# Design review: a nanobody against a Methanosarcina kinesin

The target is a Methanosarcina protein annotated as a kinesin, and the sequence here may be a single domain of it.

Target sequence: MSEKVLGPQHPDVAITLNNLAILYYYTERCNEALPLFKCSLKIFESKPGSAHPYFKMIEQSIEVLKAKTEEK

Starting nanobody: QVQLQESGGGLVQPGGSLRLSCAASGLTISNNDMSWYRQAPGKERELVATTYFRSGRTQYADSVKGRFTISRDNAKNTVSLQMNSLKPEDTAVYYCNLVDVTPFLLNFYWGQGTQVTVSS

Predicted structure:
């Protein structure tokens, strides 16, 4: 059974989502970037967890994008 | 060692004006989004204004539209916030923010903040 069966928890998926979110941010598409950052964070929360430096970077990205969108 | 330093805060009467300035060092602002945030006691930090480097577009919180103007001076490596028609509800610590966009991450830098107090 491949890592794809466990895909939602796989760190590579989180990294891919983060990179896509950055592209949306770069093109000033914050509304589209925000859910991608949230999904990436959710994956990192389960593995490798909230102590990973990447997790903190994604958290800050979510905070900034929330402020730049109509979401909270 | 990127640093942001705000200045221009102070005490002003309602209806008055202040101009905040944010000086950046350690990188140039010409390729970075710049923003002003504010935080009043007991409240969450809120976005006040943003200027996007790629488009030059500006974005303002509804509560400040028509009263505040964000501007950048790439030659001086500064971003400013002109605040007119100030109200008591504008009382807060104002923070400068820089977003450095790379292909792999967003880097965020924050100043220490400058106090703006609007009171009679």
């Amino acid at each position: 059974m491949s890592e794809k069966v466990l895909g939602p928890q796989h760190p590579d998926v989180a990294i891919t989502l983060n990179n896509l979110a950055i592209l949306y941010y770069y093109t000033e598409r914050c509304n589209e970037a925000l859910p991608l950052f949230k999904c990436s964070l959710k994956i990192f929360e389960s593995k490798p967890g909230s102590a990973h430096p990447y997790f903190k970077m994604i958290e800050q990205s979510i905070e900034v994008l929330k402020a730049k969108t109509e979401e909270k | 060692q990127v640093q942001l330093q705000e200045s221009g805060g102070g005490l002003v009467q309602p209806g008055g004006s202040l101009r905040l300035s944010c000086a950046a060092s350690g990188l140039t602002i010409s390729n970075n989004d710049m923003s002003w945030y504010r935080q009043a006691p007991g409240k969450e930090r809120e976005l006040v204004a943003t200027t996007y480097f790629r488009s030059g577009r500006t974005q303002y919180a509804d509560s400040v539209k028509g009263r505040f103007t964000i501007s950048r001076d790439n030659a001086k490596n500064t971003v400013s916030l002109q605040m007119n028609s100030l109200k008591p509800e504008d009382t807060a610590v104002y923070y400068c923010n820089l977003v450095d966009v790379t292909p792999f991450l967003l880097n965020f830098y924050w100043g220490q903040g400058t106090q703006v107090t609007v009171s009679s």

The site is mostly helical. Hydrophobic and aromatic target residues, including I22, Y25, Y26, F37, M57 and V64, are accompanied by polar ones such as N18, E28, Q60 and K68. Numbering is sequential along each chain and follows no antibody scheme.

In the starting nanobody, CDR3 covers the hydrophobic surface with V99, V101, L105, L106 and F108. CDR2 engages target Y26, E28 and K68, D33 of CDR1 hydrogen-bonds to target Y25, and framework L47 rests on target A67 and K68. All structures and changes in binding described here are computed, not measured.

## Design 1: Y52R/F53Y/L105I

Where Y52R/F53Y/L105I is made, the nanobody's predicted affinity slips. In CDR2, R52 keeps the tyrosine's contact with target E28 and adds packing on target Y25 and a hydrogen bond to its backbone, but Y53 only grazes target Y26, on which the phenylalanine rests. In CDR3, I105 reaches target Y54 as well as M57. The weaker aromatic contact may outweigh these additions. The starting design is kept.

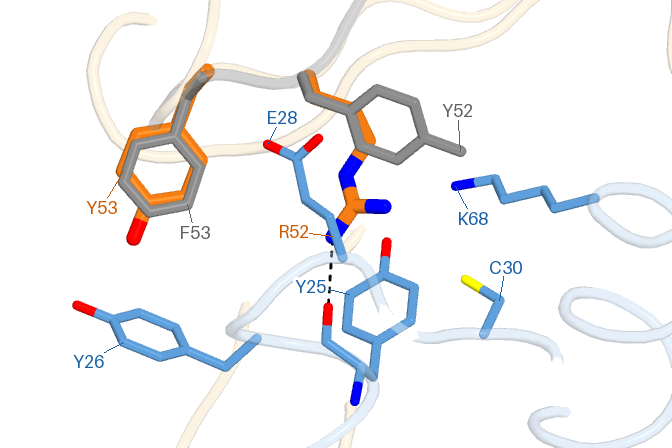
Y52R and F53Y near target Y25, Y26 and E28, with old side chains in gray, new ones in orange and target residues in blue. Only one of the repeated predictions is pictured each time, with dashes for its possible hydrogen bonds; the text goes by what most predictions agree on, which may be fewer bonds.

## Design 2: S55L/Q59R/L106K

From what the model says, S55L/Q59R/L106K likely diminishes binding greatly, and no reliable bound structure emerges. In the starting CDR2, S55 hydrogen-bonds to target E28 and Q59 to the backbone of target K68. CDR3's L106 sits against target I22, Y25 and F37. Placing a charge in that hydrophobic patch is a plausible cause, though the CDR2 mutations may contribute.

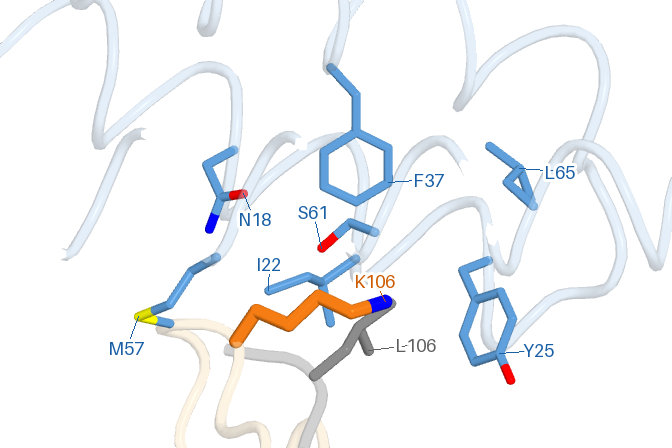
L106K among target I22, Y25, F37 and L65.

## Design 3: F53K/P103A/F104Y

For F53K/P103A/F104Y, predicted binding deteriorates sharply relative to the best design so far. The mutations remove a CDR2 ring that lies on target Y26, replace a CDR3 proline near target N19 and I22, and add a hydroxyl to F104, whose backbone bonds to target N18 and Y54. Losing the proline could loosen the loop, but the new complex is too uncertain to tell.

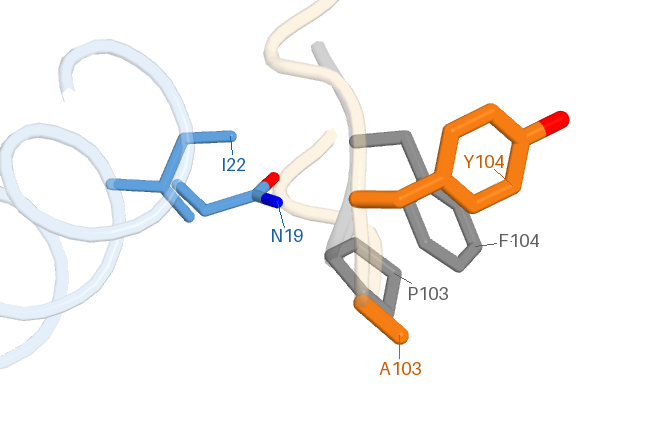
F104Y and P103A beside target N19 and I22.

## Design 4: N31D/V99T/L105E

With N31D/V99T/L105E, predicted affinity falls steeply, and the nanobody cannot be placed with confidence. N31 in CDR1 has no stable contact to lose, whereas CDR3's V99 and L105 lie against target Y25 and M57, respectively. Both CDR3 positions become more polar, and a carboxylate beside methionine may be especially costly.

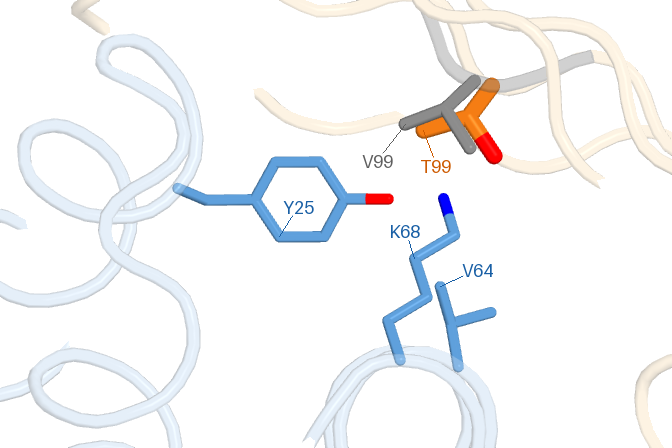
V99T with target Y25, V64 and K68.

## Design 5: S35T/R54I/L106Y

The model suggests that S35T/R54I/L106Y weakens binding severely, leaving no dependable pose. S35 in CDR1 only brushes target K68 beforehand. In CDR2, isoleucine lacks the side-chain donors of R54, which hydrogen-bonds to target Y26. In CDR3, tyrosine may be too bulky for the place L106 occupies among target I22, Y25 and F37.

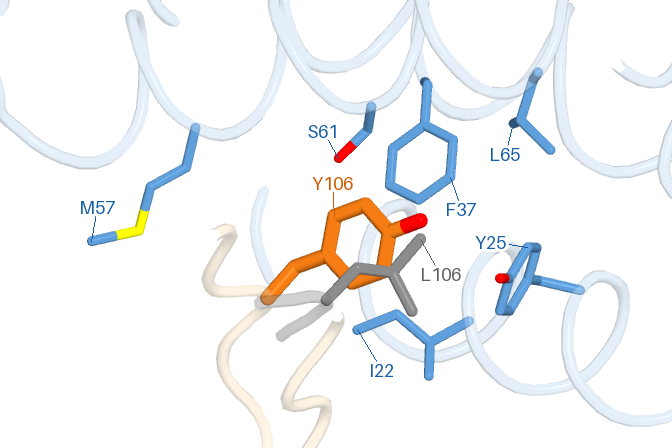
L106Y among target I22, Y25, F37 and S61.

## Design 6: D33E/L105H/L106F

For D33E/L105H/L106F, computed binding is far poorer than in the best design so far, still the starting nanobody. D33E lengthens the CDR1 side chain that bonds to target Y25, and L105H makes the CDR3 partner of target M57 more polar. L106F stays hydrophobic, so shape may matter there too, although the new contacts cannot be resolved and any of the three could be responsible.

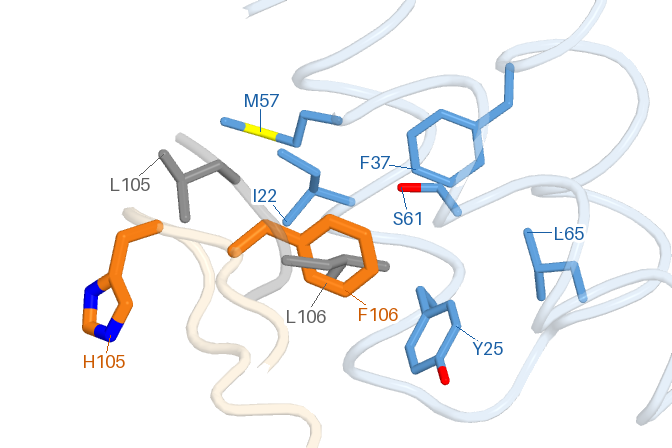
L106F and L105H near target I22, Y25, F37 and M57.

## Design 7: V99T/L105A/F108N

Where V99T/L105A/F108N is made, predicted affinity climbs. Within CDR3, T99 loosens its contact with target Y25, A105 still reaches target M57, and N108 only skims target Q60 and V64, where the phenylalanine packs closely.

Elsewhere, nanobody D33, V101 and F104 gain packing on target Y25, I22 and I15, respectively. R54 loses its hydrogen bonds to target Y26, and S55 its backbone bond to target E28. Less bulk may let CDR3 settle differently, but no single mutation can be credited. All three are carried forward.

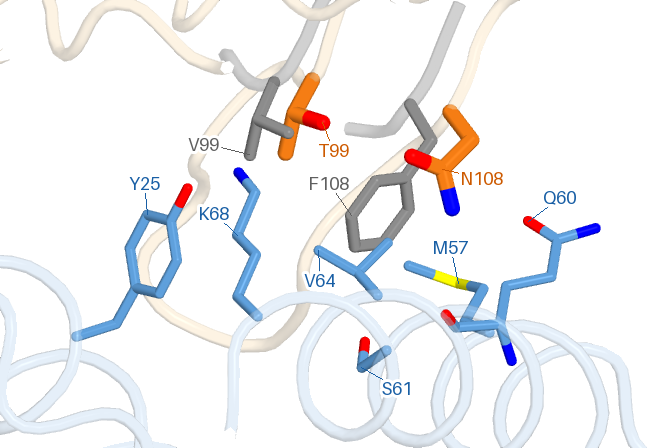
F108N and V99T with target Y25, Q60, S61 and V64.

## Design 8: T58L/T99V/V101A

According to the model, T58L/T99V/V101A likely enhances binding. The restored V99 in CDR3 lies against target Y25 and V64, surfaces that suit a nonpolar side chain. A101 gives up target I22 but keeps Y25 and Y26, while CDR2 position 58 makes no lasting contact in either form.

Nanobody S35 and T50 now hydrogen-bond to target K68, in T50's case replacing a packing contact, and this may account for part of the gain. The best design so far now carries T58L/V101A/L105A/F108N relative to the start.

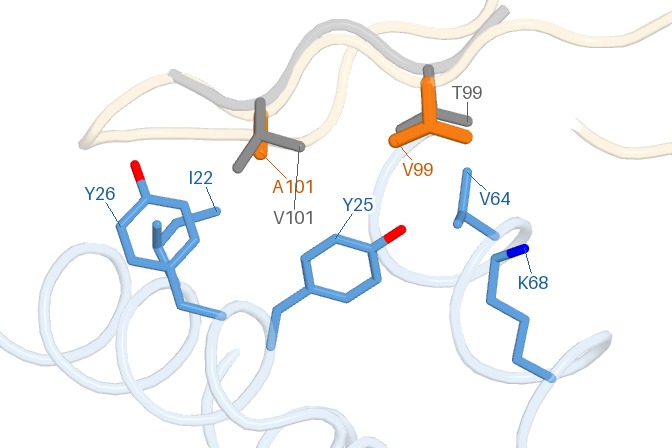
V101A and T99V beside target I22, Y25, Y26 and V64.

## Design 9: P103R/N107K/N108F

For P103R/N107K/N108F, predicted binding deteriorates greatly against the best design so far. R103 and K107 add positive charge to CDR3 while remaining at the margin of the interface. F108 lies on target E63, V64 and A67 instead of the asparagine's partner, Q60, and nanobody Y52 and Q59 lose contacts with target K68. New contacts with target Y26 and F37 apparently do not compensate, and the mutations are dropped.

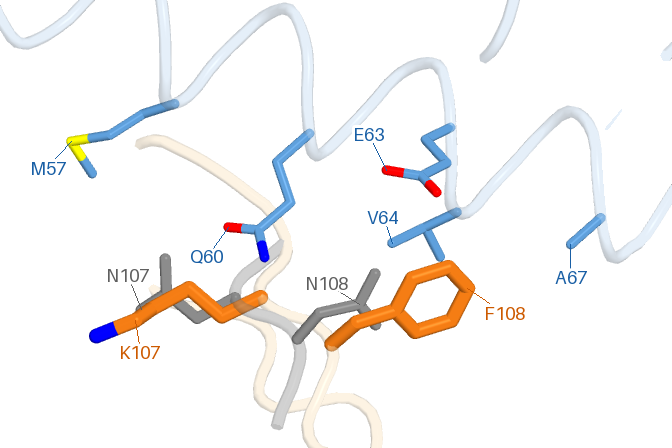
N108F and N107K near target Q60, E63, V64 and A67.

## Design 10: A105I/L106Y/N107T

With A105I/L106Y/N107T in CDR3, expected affinity drops sharply, and the binding mode becomes uncertain. In the best design so far, L106 nestles among target I22, Y25, S61, V64 and L65, with its backbone bonded to Q60 and S61. Tyrosine may not fit there. I105 also adds bulk beside target M57, while T107 replaces a residue in only light contact.

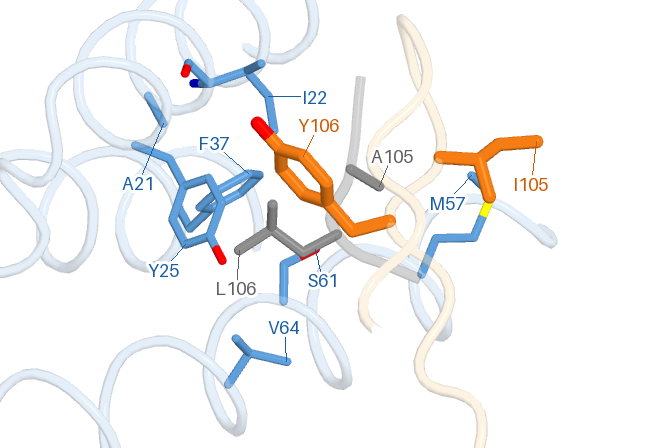
L106Y and A105I, laid onto the earlier design's pose, with target I22, Y25, F37 and M57.

## Design 11: Y52L/F104Y/N108S

From what the model says, Y52L/F104Y/N108S likely diminishes binding. The mutated CDR3 residues keep their contacts, with Y104 adding target N19 and S108 adding a backbone hydrogen bond to target Q60. In CDR2, however, L52 holds target E28 but not K68, which also loses its contacts with nanobody S35, L47 and T50. That weaker hold on the lysine is a plausible explanation.

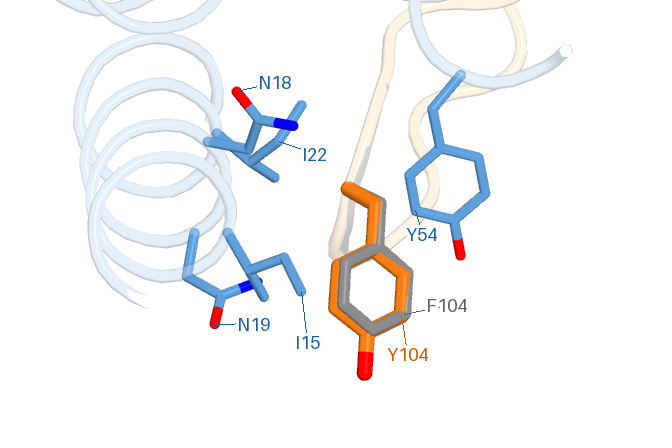
F104Y beside target I15, N18 and N19.

## Design 12: T102Y/P103T/F104V

For T102Y/P103T/F104V, modelled binding falls far below that of the best design so far. In CDR3, Y102 finds no stable partner, and T103 meets target M57 where the proline has only glancing contacts elsewhere. V104 keeps the backbone bond to target N18 but trades I15 for Y54 and M57. Nanobody S35 and T50 also lose their bonds to target K68, suggesting that the disturbance spreads beyond the loop.

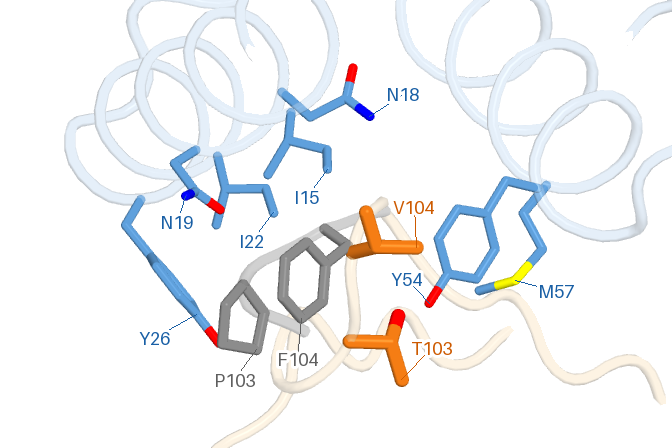
F104V and P103T with target I15, N18, Y54 and M57.

## Design 13: S55N/P103N/N107T

Where S55N/P103N/N107T is made, predicted affinity plunges. N55 in CDR2 preserves the hydrogen bond to target E28, and CDR3 positions 103 and 107 stay peripheral. Nanobody L106 loses target I22, while F53, R54 and A101 gain contacts with target Y26. These changes do not readily explain so large a loss, although the proline may help to shape the loop.

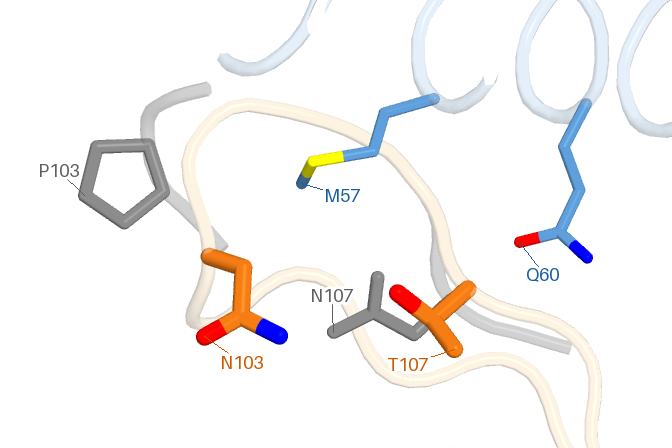
P103N and N107T with target M57 and Q60, the old binder laid onto the new pose.

## Design 14: Y52H/F104L/N108E

The model indicates that Y52H/F104L/N108E likely weakens binding greatly, and it gives no trustworthy arrangement of the complex. The mutations shrink the CDR2 ring lying on target E28 and K68, remove the CDR3 ring on target I15, and place a negative charge by target Q60. Their separate effects are unknown.

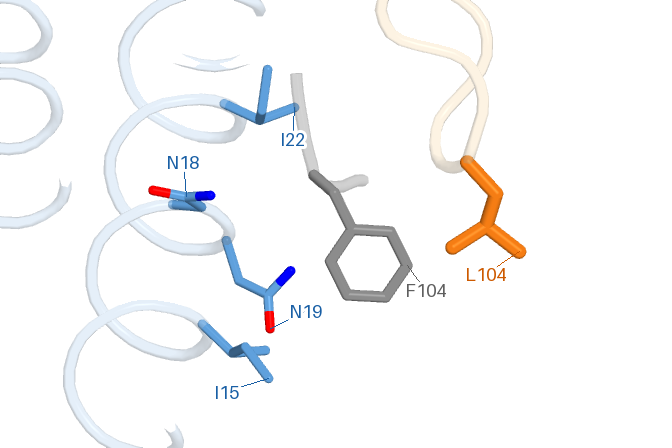
F104L, laid onto the earlier design's pose, near target I15, N18, N19 and I22.

## Design 15: R57L/A101V/F104L

For R57L/A101V/F104L, predicted binding deteriorates severely relative to the best design so far. L57 in CDR2 still touches target E28 but cannot form the arginine's salt bridge. In CDR3, V101 regains target I22, and L104 keeps its backbone bond to target N18 while moving from I15 to Y54. Both the lost charge pair and the lost aromatic contact may matter.

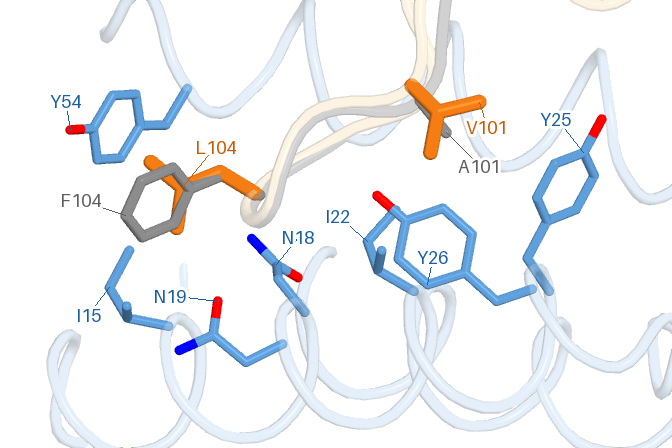
F104L and A101V with target I15, N18, I22 and Y54.

## Design 16: V99T/A105Q/N108F

With V99T/A105Q/N108F in CDR3, computed affinity falls steeply, and the nanobody shifts on the target. T99 keeps target Y25 but loses V64, Q105 leaves target M57, and F108 spreads across target Q60, S61 and V64. Framework R45 gains a salt bridge to target E63, but the S35 and T50 bonds to target K68 disappear. Bulk at 105 and 108 may prevent the earlier fit.

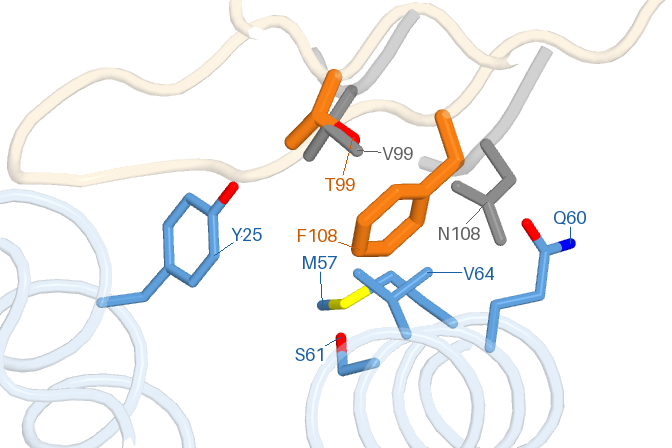
N108F and V99T beside target Y25, Q60, S61 and V64.

## Design 17: Y52H/S55A/L106N

By the model's account, Y52H/S55A/L106N likely diminishes binding by a wide margin, with no well-defined complex. In CDR2, H52 alters the ring against target E28 and K68, and A55 lacks the hydroxyl that bonds to E28. N106 in CDR3 is close to leucine in size, but its amide probably suits the largely hydrophobic pocket poorly.

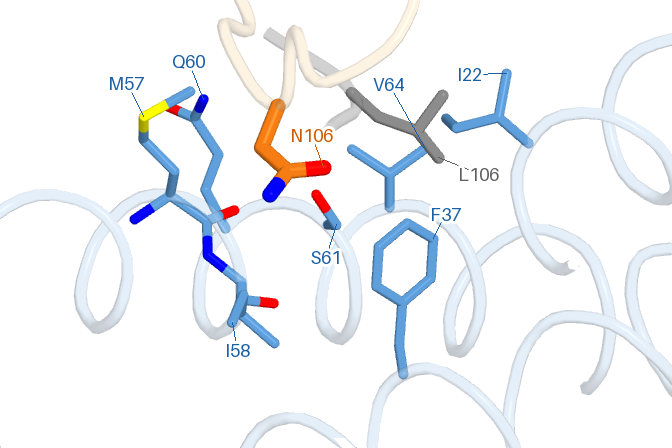
L106N, laid onto the earlier design's pose, among target I22, F37, S61 and V64.

## Design 18: Y52F/R57K/T102A

For Y52F/R57K/T102A, predicted binding is much weaker than in the best design so far. In CDR2, F52 keeps target E28 but loses K68, and K57 forms no salt bridge to E28 despite its charge. A102 in CDR3 remains marginal. Nanobody S35 and T50 again lose their bonds to target K68. The tyrosine's hydroxyl and the arginine's reach may both help to seat CDR2, and the mutations are not kept.

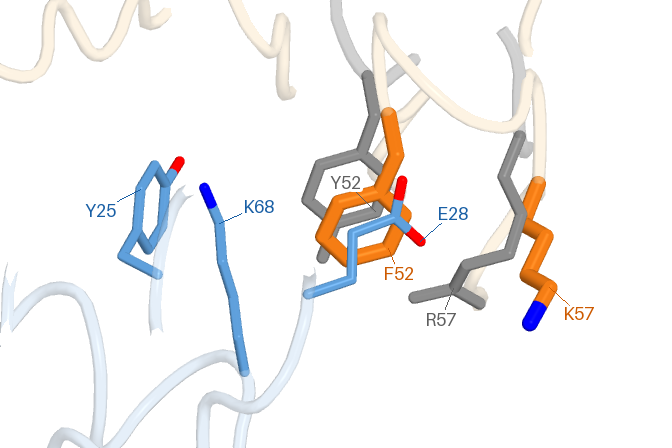
Y52F and R57K with target Y25, E28 and K68.

## The resulting nanobody

Design 8 is the best overall, differing from the start by T58L/V101A/L105A/F108N. It is predicted to bind far better than the starting nanobody, with moderate confidence in the modelled interface.

Final sequence: QVQLQESGGGLVQPGGSLRLSCAASGLTISNNDMSWYRQAPGKERELVATTYFRSGRLQYADSVKGRFTISRDNAKNTVSLQMNSLKPEDTAVYYCNLVDATPFALNNYWGQGTQVTVSS

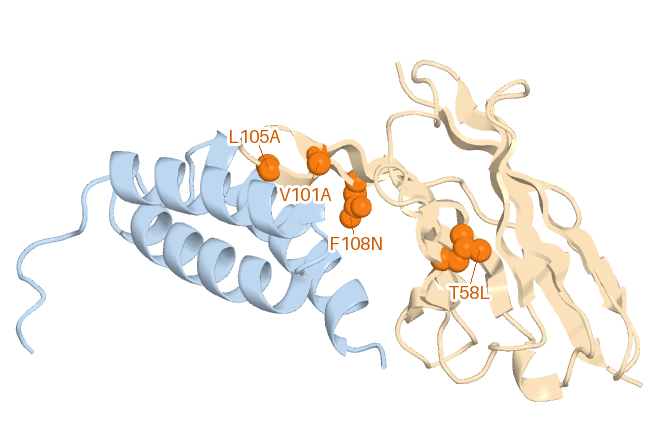
The whole final complex, with the target in pale blue, the nanobody in pale orange and side chains that differ from the start as orange spheres.

## What this target wants from a binder

Because mutations are always tested in groups, preferences at single positions are inferences. In CDR3, the predictions favor leucine at 106, seated among target I22, Y25, S61, V64 and L65. Every design with a charged, polar or aromatic replacement there loses a reliable pose. They also favor F104 on target I15, with its backbone bonded to N18, and proline at 103. Around these, modest side chains do best: valine at 99 and alanine at 101 against target Y25, alanine at 105 against target M57, and asparagine at 108 against target Q60.

On the polar side, the predictions favor a salt bridge from R57 and a hydrogen bond from S55 to target E28, with Y52 spanning E28 and K68. Small hydroxyl-bearing residues at 35 and 50 bond to target K68, Q59 bonds to its backbone, and D33 bonds to target Y25.

The predictions argue against adding charge to CDR3, restoring bulk at 105 or 108, and making even conservative changes at 52 or 57. They also disfavor extra CDR3 contacts that come at the cost of the hold on target K68.